# Fitting a helical minibinder to an Oceanospirillaceae solute-binding protein

The site posed a problem of mixed chemistry: a binder had to cover a hydrophobic patch, spread across strands and a neighbouring helical face, while accommodating the hydroxyl groups and charges around it. The target was a solute-binding protein family 3/N-terminal domain-containing protein from Oceanospirillaceae.

Target sequence: MMLSRVASVFLLYLWMLPVWSGEVITLVTHEYKPYSWVDNASGEVKGLTVEIANLMFERAKVKKSWKIMPSKRAYNYAKSKSNTCIFPLQRNQEREADFKWVGPIMINKYAFYTLADADIALETLEDVKKYTVVTYLGSGLREYLSGFGINTIEALKDEVAATMVSIGRVPVWATDVFSAPYTIGQQTKAFDEEYVFFTSLSAMACHRGMSDEMVNRLQSELTQLYKTQEIAKIVRRYER

Starting 70-residue minibinder: MKLSKFEIEERIAEIEEKIINGESKSDIDAPLLLLFIRIGDWKVKQELVQRVVKLQNPLKRRRRRRRRRR

The two are predicted to dock like this:
């Protein structure tokens, strides 16, 4: 039967397509516009970090799948699960030994924000000590600011932190400068950026069991993407 | 892909000039990230990024606090 032979050839062709379980890397991140989010219309993961990683993995010829989860869960997941990377992640001394790193990929700047009509002037961390600061859970900013004796509370999401300031519950919001316009765009009140108090380099953090060959391949493709200006083109589309 | 201290300072000076001239954040960040890929030492990268950010702060915050913004 001719259909039987065509089906057999088709099945043999499918068996020849490699499905490389050791080559499918799980990428974990949290929802945080404009870096990463689930698009409601398509159900797909979108954003600045998603486009950078997708292009990097495409060039490296490595398959990946995205998982969105809360920030602290994503961190623990990548730390404990083989063939898993978290992106983005601030690279610091506390985390250095926990992962293998590809980067730097982004510069993250953090500033204090106040309502534009508030009578608050902040130029130094000493000025900030007079006020309670809200930031989002998993940002690392509470840990950083508490080292300076600044009273810091956490909200579950950055949008909630901004809302707490908008309604007058907390006078100061500490957040990422690149994301702030997107969060502020959801608020009914205007904010002022006071000053940048902290800068971090973020990268992709891969499970310690990931082969050095894989990490080096990803790093090599990242370097080429910078050289060809492709990352800069992606970033420009998200810049507000 | 080893950079001398002199070459690093030249690239940073160019970036600092872009800040003084009021160029966009992406125009400042892109060459800095490309430089950082060529530098192997994370501590050097961290020091350099803090230096660049500090230059941006004085120019921005004085004007914003004295004037109405739109």
């Amino acid at each position: 039967m001719m259909l039987s032979r065509v089906a057999s050839v088709f099945l043999l062709y499918l068996w020849m397509l490699p499905v490389w379980s050791g080559e499918v890397i799980t990428l974990v991140t949290h929802e945080y516009k404009p870096y990463s989010w689930v698009d409601n219309a398509s159900g797909e993961v979108k954003g600045l970090t998603v486009e950078i990683a997708n292009l990097m993995f495409e060039r490296a010829k490595v398959k990946k799948s995205w998982k969105i989860m809360p920030s602290k869960r994503a961190y623990n997941y990548a730390k404990s699960k083989s063939n898993t990377c978290i992106f983005p992640l601030q690279r610091n001394q506390e985390r250095e030994a926990d992962f293998k790193w590809v980067g730097p990929i982004m510069i993250n700047k953090y500033a204090f924000y106040t309502l534009a009509d508030a009578d608050i002037a902040l130029e130094t961390l000493e000025d900030v000590k007079k006020y309670t600061v809200v930031t989002y859970l998993g940002s690392g900013l509470r840990e950083y600011l508490s080292g300076f004796g600044i009273n810091t509370i956490e909200a579950l999401k950055d949008e909630v932190a901004a809302t707490m300031v908008s309604i007058g519950r907390v006078p100061v919001w500490a957040t990422d400068v690149f994301s702030a316009p997107y969060t502020i765009g959801q608020q009914t009140k205007a904010f002022d950026e006071e000053y940048v108090f902290f800068t971090s380099l973020s990268a992709m953090a891969c499970h310690r069991g990931m082969s050095d060959e894989m990490v080096n391949r990803l790093q090599s493709e990242l370097t080429q993407l910078y050289k060809t200006q492709e990352i800069a083109k992606i970033v420009r589309r998200y810049e507000r | 892909m080893k950079l001398s201290k002199f070459e690093i300072e030249e690239r940073i000076a160019e970036i600092e000039e872009k800040i003084i001239n009021g160029e966009s954040k992406s125009d400042i960040d892109a060459p800095l990230l490309l430089l950082f890929i060529r530098i192997g030492d994370w501590k050097v990268k961290q020091e350099l990024v803090q230096r660049v950010v500090k230059l941006q702060n004085p120019l921005k915050r004085r004007r914003r606090r004295r004037r109405r913004r739109r």

All structures and outcomes were computed rather than measured, each effect coming from a comparison of how modelled interfaces scored.

Initially, the binder's second helix laid Leu32, Leu33, Phe36 and Ile37 over target Pro104, Ile107, Leu201 and Tyr226. Its third helix ran past target Thr199 and Val196 toward the acidic Asp192 and Glu193.

## Ala30→Met/Gln50→Ser

The Ala30→Met/Gln50→Ser variant scored level with the starting design and was set aside. In helix 2, alanine had only grazed target Ala232, whereas methionine lay against Tyr226, Ile231 and Ala232. In helix 3, serine lost glutamine's hydrogen bond to the target Thr199 backbone, while binder Gln46 gained one to that threonine.

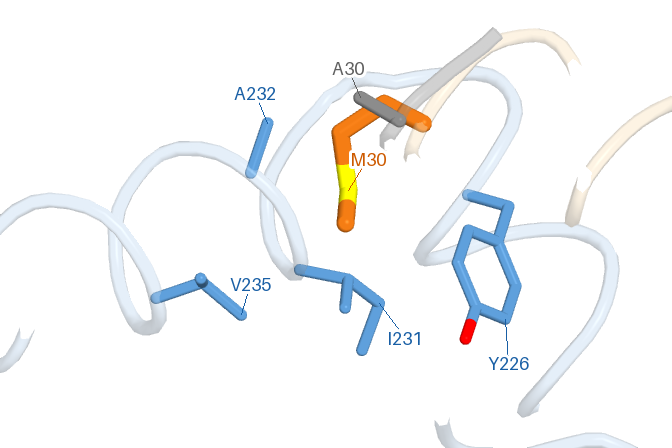
Ala30→Met, with the old side chain gray, the new one orange, and target Tyr226, Ile231, Ala232 and Val235 blue. These views use one predicted model apiece and draw its polar contacts as dashes; the text follows the consensus of the predictions, so the two can differ.

## Gln50→Glu

Gln50→Glu left predicted affinity about the same. Glutamate cannot ordinarily donate a hydrogen bond as glutamine can, and the bond to the target Thr199 backbone disappeared. Binder Gln46 again bonded to that threonine, possibly compensating.

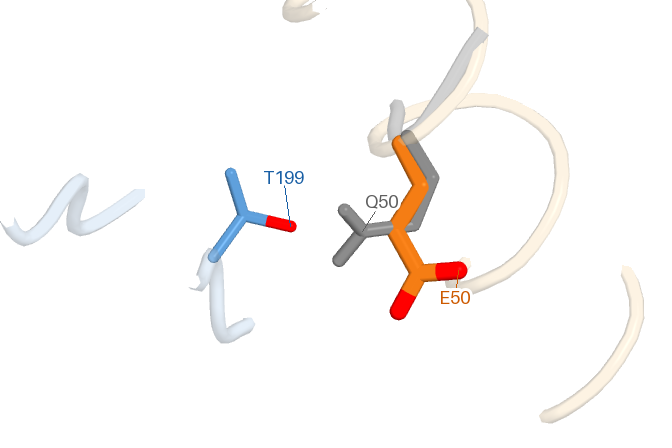
Gln50→Glu beside target Thr199.

## Arg65→Ile/Arg69→Ser

By the model, Arg65→Ile/Arg69→Ser was about as likely to bind as the start. Neither position, one late in helix 3 and one in the tail, held a steady target contact before or after. Binder Arg64 lost its salt bridge to target Asp192 without evident net cost.

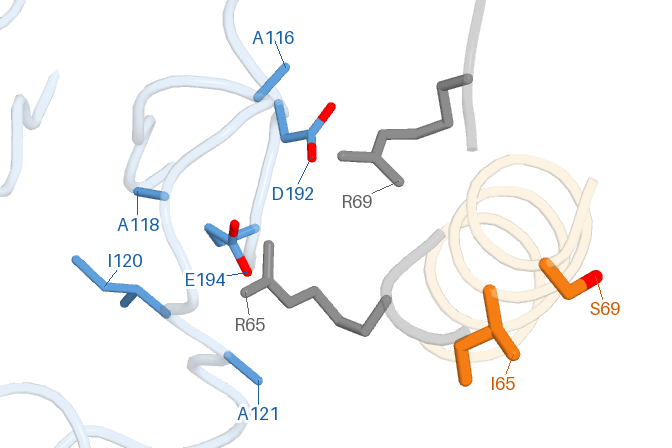
Arg65→Ile/Arg69→Ser with target Ala116, Ile120, Asp192 and Glu194.

## Gln50→Asn

Swapping Gln50 for asparagine made no clear difference to the score. The shorter amide hydrogen-bonded to target Thr199 in place of the old backbone bond, and binder Gln46 joined it. The two polar arrangements appeared interchangeable.

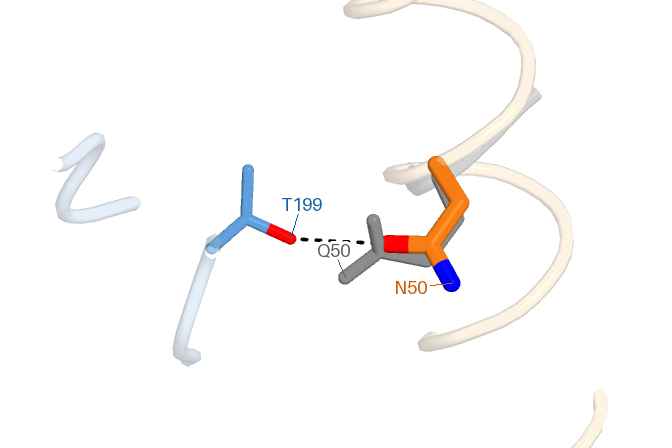
Gln50→Asn beside target Thr199.

## Leu33→Lys

Leu33→Lys was expected to reduce affinity and was dropped. Leucine had sat in the middle of the hydrophobic patch, touching target Pro104, Ile105, Met106, Ile107 and Tyr226. The lysine variant could not be placed reliably, so its contacts were unknown. Burying lysine's compact charge there may have been costly.

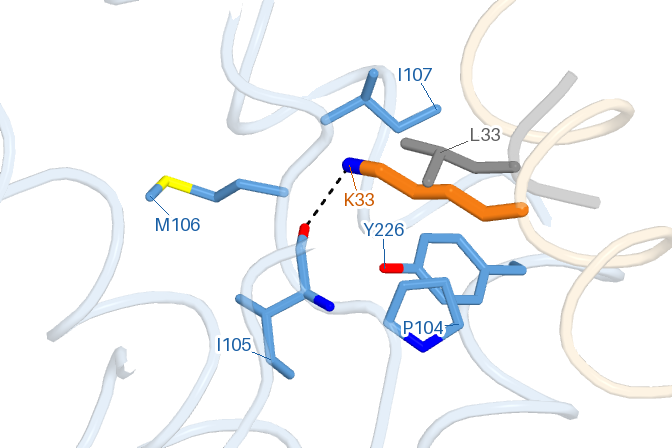
Leu33→Lys with target Pro104, Ile105, Met106, Ile107 and Tyr226.

## Trp42→Tyr

The Trp42→Tyr variant scored on a par with the start. Early in helix 3, tryptophan had rested on target Arg91 and Leu201. Tyrosine instead met target Arg91 and Asn92 and hydrogen-bonded to the Arg91 backbone, apparently an even trade of hydrophobic contact for polar.

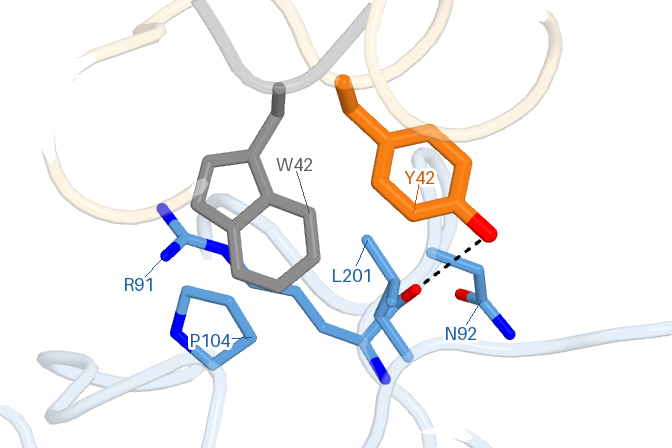
Trp42→Tyr with target Arg91, Asn92, Pro104 and Leu201.

## Lys45→Arg

Lys45→Arg was expected to have little effect on affinity. This helix 3 lysine had lain against target Pro104 and Leu201. Arginine kept the Leu201 contact but brought its positive charge near target Arg91, an unfavorable pairing that drew no clear penalty.

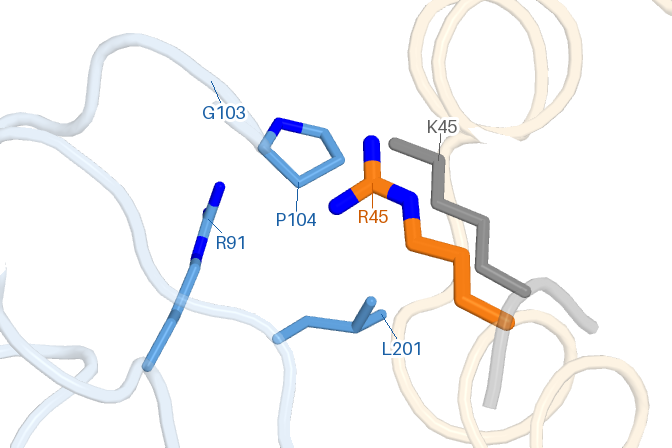
Lys45→Arg with target Arg91, Pro104 and Leu201.

## Leu34→Tyr

Leu34→Tyr scored above the start and became the best design so far. Leucine had reached from helix 2 to target Lys227 alone, while tyrosine covered both Tyr226 and Lys227. Nearby, binder Ala30 settled against target Ala232, and binder Ile37 against target Pro104. A broad ring with a polar tip plausibly suited this helical edge, where an aromatic side chain adjoined a charged one.

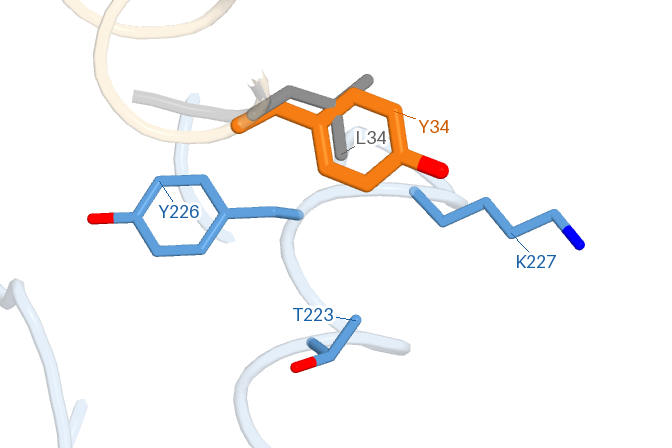
Leu34→Tyr with target Thr223, Tyr226 and Lys227.

## Phe36→Trp/Val49→His

Adding Phe36→Trp/Val49→His made the Tyr34 design less likely to bind, by the model, and the pair was discarded. In helix 2, tryptophan touched target Pro104 and Leu201, as phenylalanine had. In helix 3, valine had covered target Thr199 and Leu201, but histidine merely brushed Thr199. Either the bulkier ring or the loss of nonpolar packing could have been responsible.

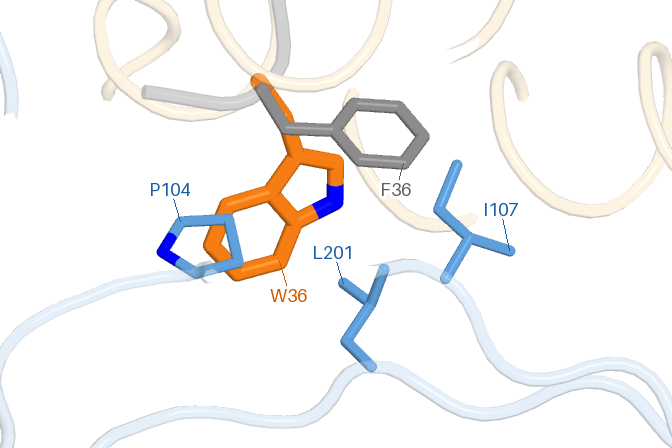
Phe36→Trp with target Pro104, Ile107 and Leu201.

## Ile37→Ser/Val49→Leu

Ile37→Ser/Val49→Leu was expected to enhance affinity, and both swaps joined Tyr34 in the best design so far. In helix 2, isoleucine had touched target Pro104, Leu222, Thr223 and Tyr226. Serine kept the last two and hydrogen-bonded to Thr223 through both side chain and backbone. Leucine at 49 retained target Thr199 and Leu201 and added Ser200.

Pairing hydroxyl groups and filling more space over the strand were both plausible benefits, though neither was isolated. The gain came despite lost hydrogen bonds from binder Lys25 and Ser26 to target Glu239.

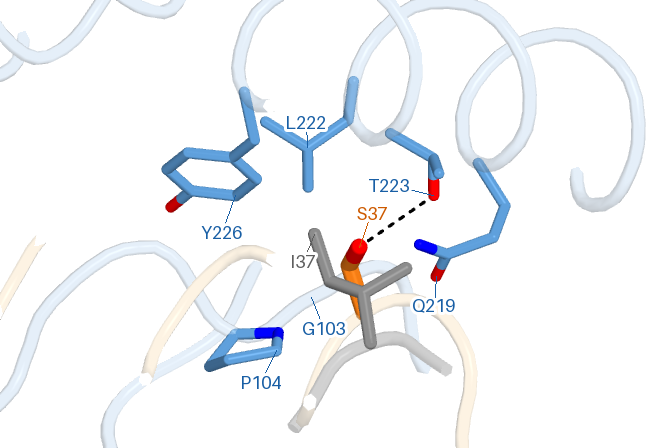
Ile37→Ser with target Pro104, Leu222, Thr223 and Tyr226.

## Lys25→His

Lys25→His scored about even with the best design so far and was not kept. Early in helix 2, lysine had skimmed target Val177 and Phe178. Histidine hydrogen-bonded to target Lys109, and binder Ser26 bonded to target Glu239 again. Competition from water may have made these peripheral bonds worth little.

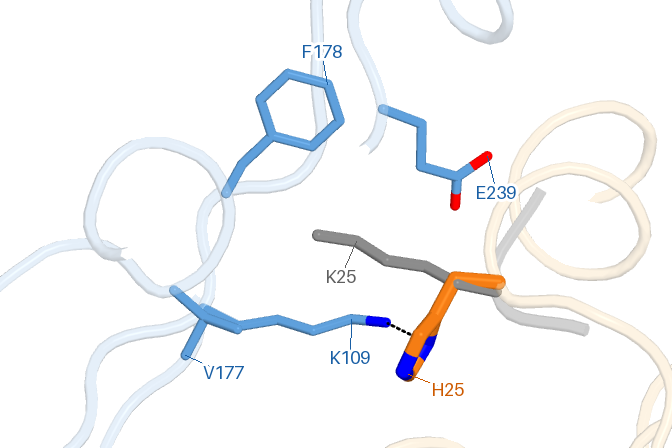
Lys25→His with target Lys109, Val177, Phe178 and Glu239.

## Trp42→Gln/Arg68→Leu

Predicted affinity held steady with Trp42→Gln/Arg68→Leu, and neither swap was retained. Tryptophan had spanned target Arg91, Asn92 and Gln93, while glutamine reached only Arg91. At the far end of helix 3, leucine gave up arginine's salt bridges to target Asp192 and Glu194. The contacts did not explain why these losses were tolerated.

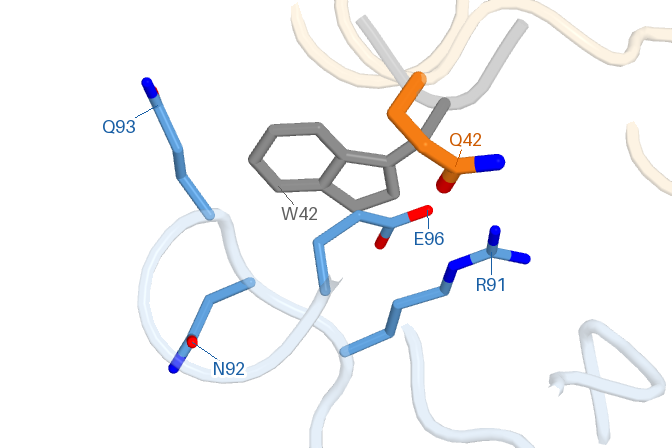
Trp42→Gln with target Arg91, Asn92, Gln93 and Glu96.

## Phe36→Trp/Ser37→Arg

The Phe36→Trp/Ser37→Arg variant scored below the best design so far. Tryptophan added target Arg91 to phenylalanine's contacts, while arginine abandoned serine's hydrogen bonds to target Thr223 and lay against Pro104 and Gln219. The binder shifted, pulling its Tyr34 off target Thr223 and Tyr226 and breaking its Asp29 salt bridge to target Lys109. Two enlarged neighbours may have been more than this space could hold.

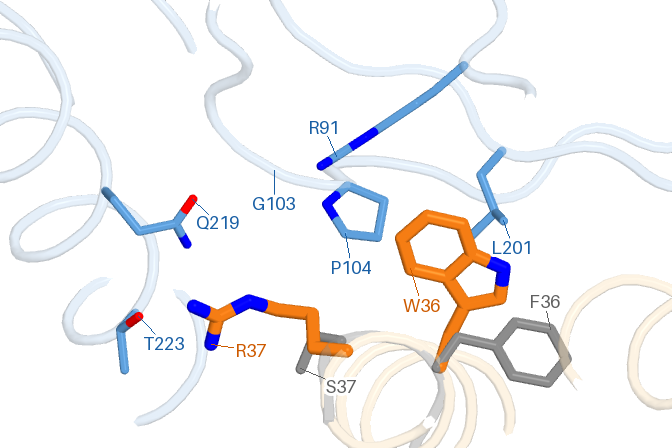
Phe36→Trp/Ser37→Arg, with the old binder laid onto the new pose, near target Arg91, Pro104, Leu201, Gln219 and Thr223.

## Leu33→Tyr/Gln56→Arg

Leu33→Tyr/Gln56→Arg was expected to reduce affinity sharply and went no further. Tyrosine kept target Met106, Ile107 and Tyr226 and hydrogen-bonded to the Ile107 backbone, but lost Pro104. In helix 3, glutamine had only grazed target Lys109, and arginine found no lasting partner. The binder moved, separating its Asp29 from target Ile107 and Lys109. A rigid ring at the centre seemed the likelier cause, although the swaps were not tested separately.

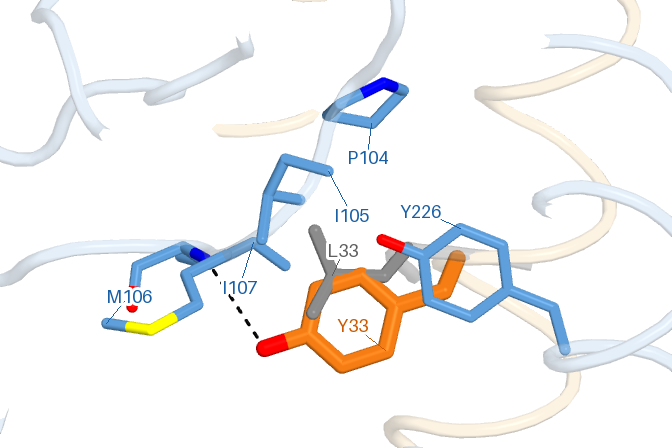
Leu33→Tyr with target Pro104, Met106, Ile107 and Tyr226.

## Leu33→Arg/Lys45→Ala

With Leu33→Arg/Lys45→Ala, the binder was more likely to bind, by the model, and both swaps were carried forward. Arginine left target Pro104 and Met106, kept Ile107 and Tyr226, and reached Val235. Alanine surrendered most of lysine's contact with target Leu201 but removed a positive charge near target Arg91. Binder Phe36 also gained contact with target Ile107, and binder Trp42 hydrogen-bonded to target Glu96.

Arginine's longer reach and flat, delocalized charge may have fitted where lysine had not. Alternatively, relief of repulsion at position 45 may have outweighed a cost at 33.

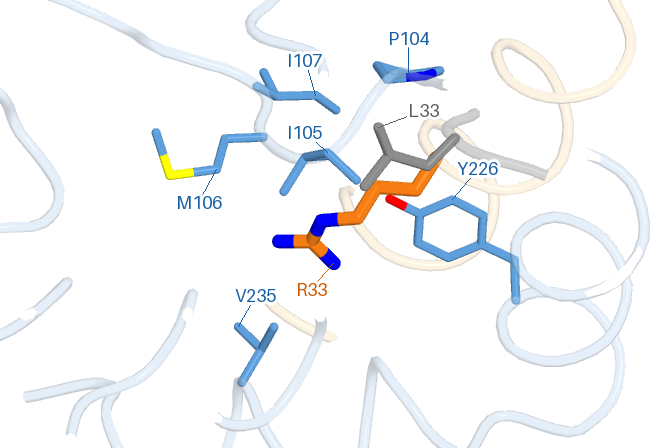
Leu33→Arg with target Pro104, Met106, Ile107, Tyr226 and Val235.

## Ala30→Leu

Ala30→Leu scored much like the best design so far and was left out. Alanine had lightly touched target Gln229 and Ala232, whereas leucine rested on Ala232 and Val235. Losses elsewhere, including the backbone hydrogen bond from binder Ser37 to target Thr223, may have offset the added packing.

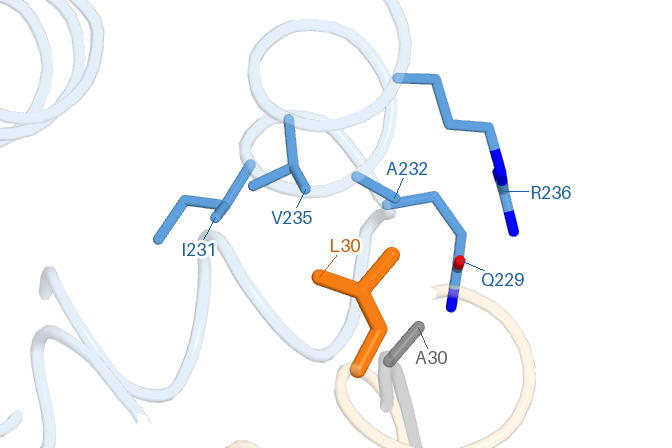
Ala30→Leu with target Gln229, Ala232, Val235 and Arg236.

## Val44→Ile/Gln50→Asp

Val44→Ile/Gln50→Asp left the modelled likelihood of binding essentially unchanged and was not adopted. Neither side chain at position 44 in helix 3 steadily engaged the target. Aspartate turned glutamine's faint contact with target Thr199 into a hydrogen bond, while binder Gln46 lost one to the target Leu201 backbone.

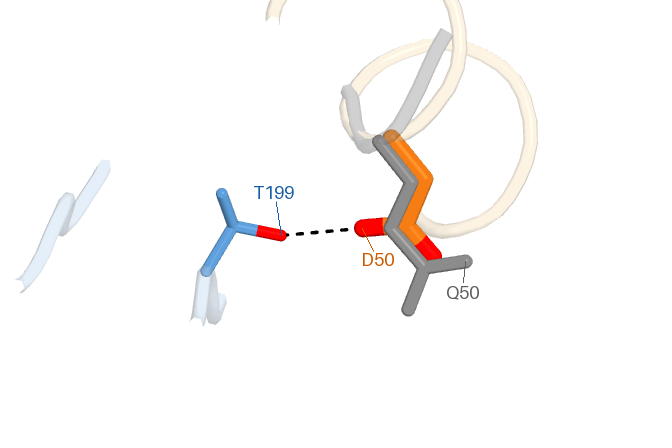
Gln50→Asp beside target Thr199.

## The final design

The overall best combined Leu33→Arg/Leu34→Tyr/Ile37→Ser/Lys45→Ala/Val49→Leu. It scored far above the start, and its interface was predicted with confidence.

Final sequence: MKLSKFEIEERIAEIEEKIINGESKSDIDAPLRYLFSRIGDWKVAQELLQRVVKLQNPLKRRRRRRRRRR

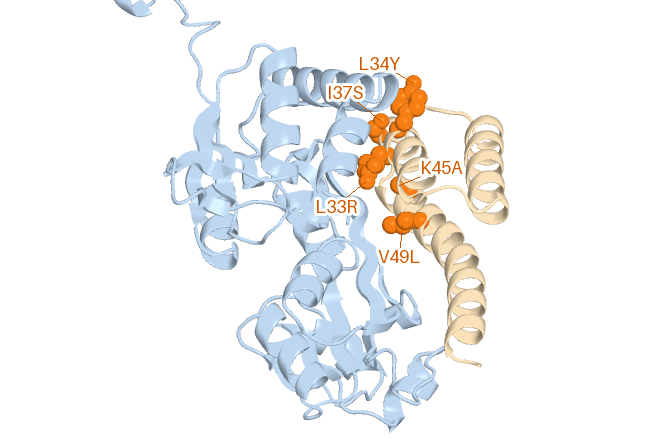
The whole final complex, with the target pale blue, the binder pale orange, and side chains that differ from the start as orange spheres.

## What this target wants from a binder

The predictions favored nonpolar cover over target Pro104, Ile107 and Leu201, supplied by binder Leu32, Phe36 and Leu49. Against target Thr223, Tyr226 and Lys227, they favored tyrosine at binder position 34 and a small hydroxyl-bearing side chain at 37. Only Tyr34 earned credit alone. Ser37 helped together with Leu49, as did a long arginine at 33 with a small, neutral alanine at 45.

Around this core, binder Asp29 paired with target Lys109, and the basic end of helix 3 met target Glu123, Asp192, Glu193 and Glu194, although the salt bridges of binder Arg68 appeared dispensable. Binder positions 25, 42 and 50 tolerated the alternatives tried, and larger hydrophobic residues at 30 brought no net gain.

The predictions argued against lysine at 33 and, on the weaker evidence of paired swaps, against tyrosine at 33, tryptophan at 36, arginine at 37 and histidine at 49. Overall, they favored a close fit at the centre over extra hydrogen bonds at the rim.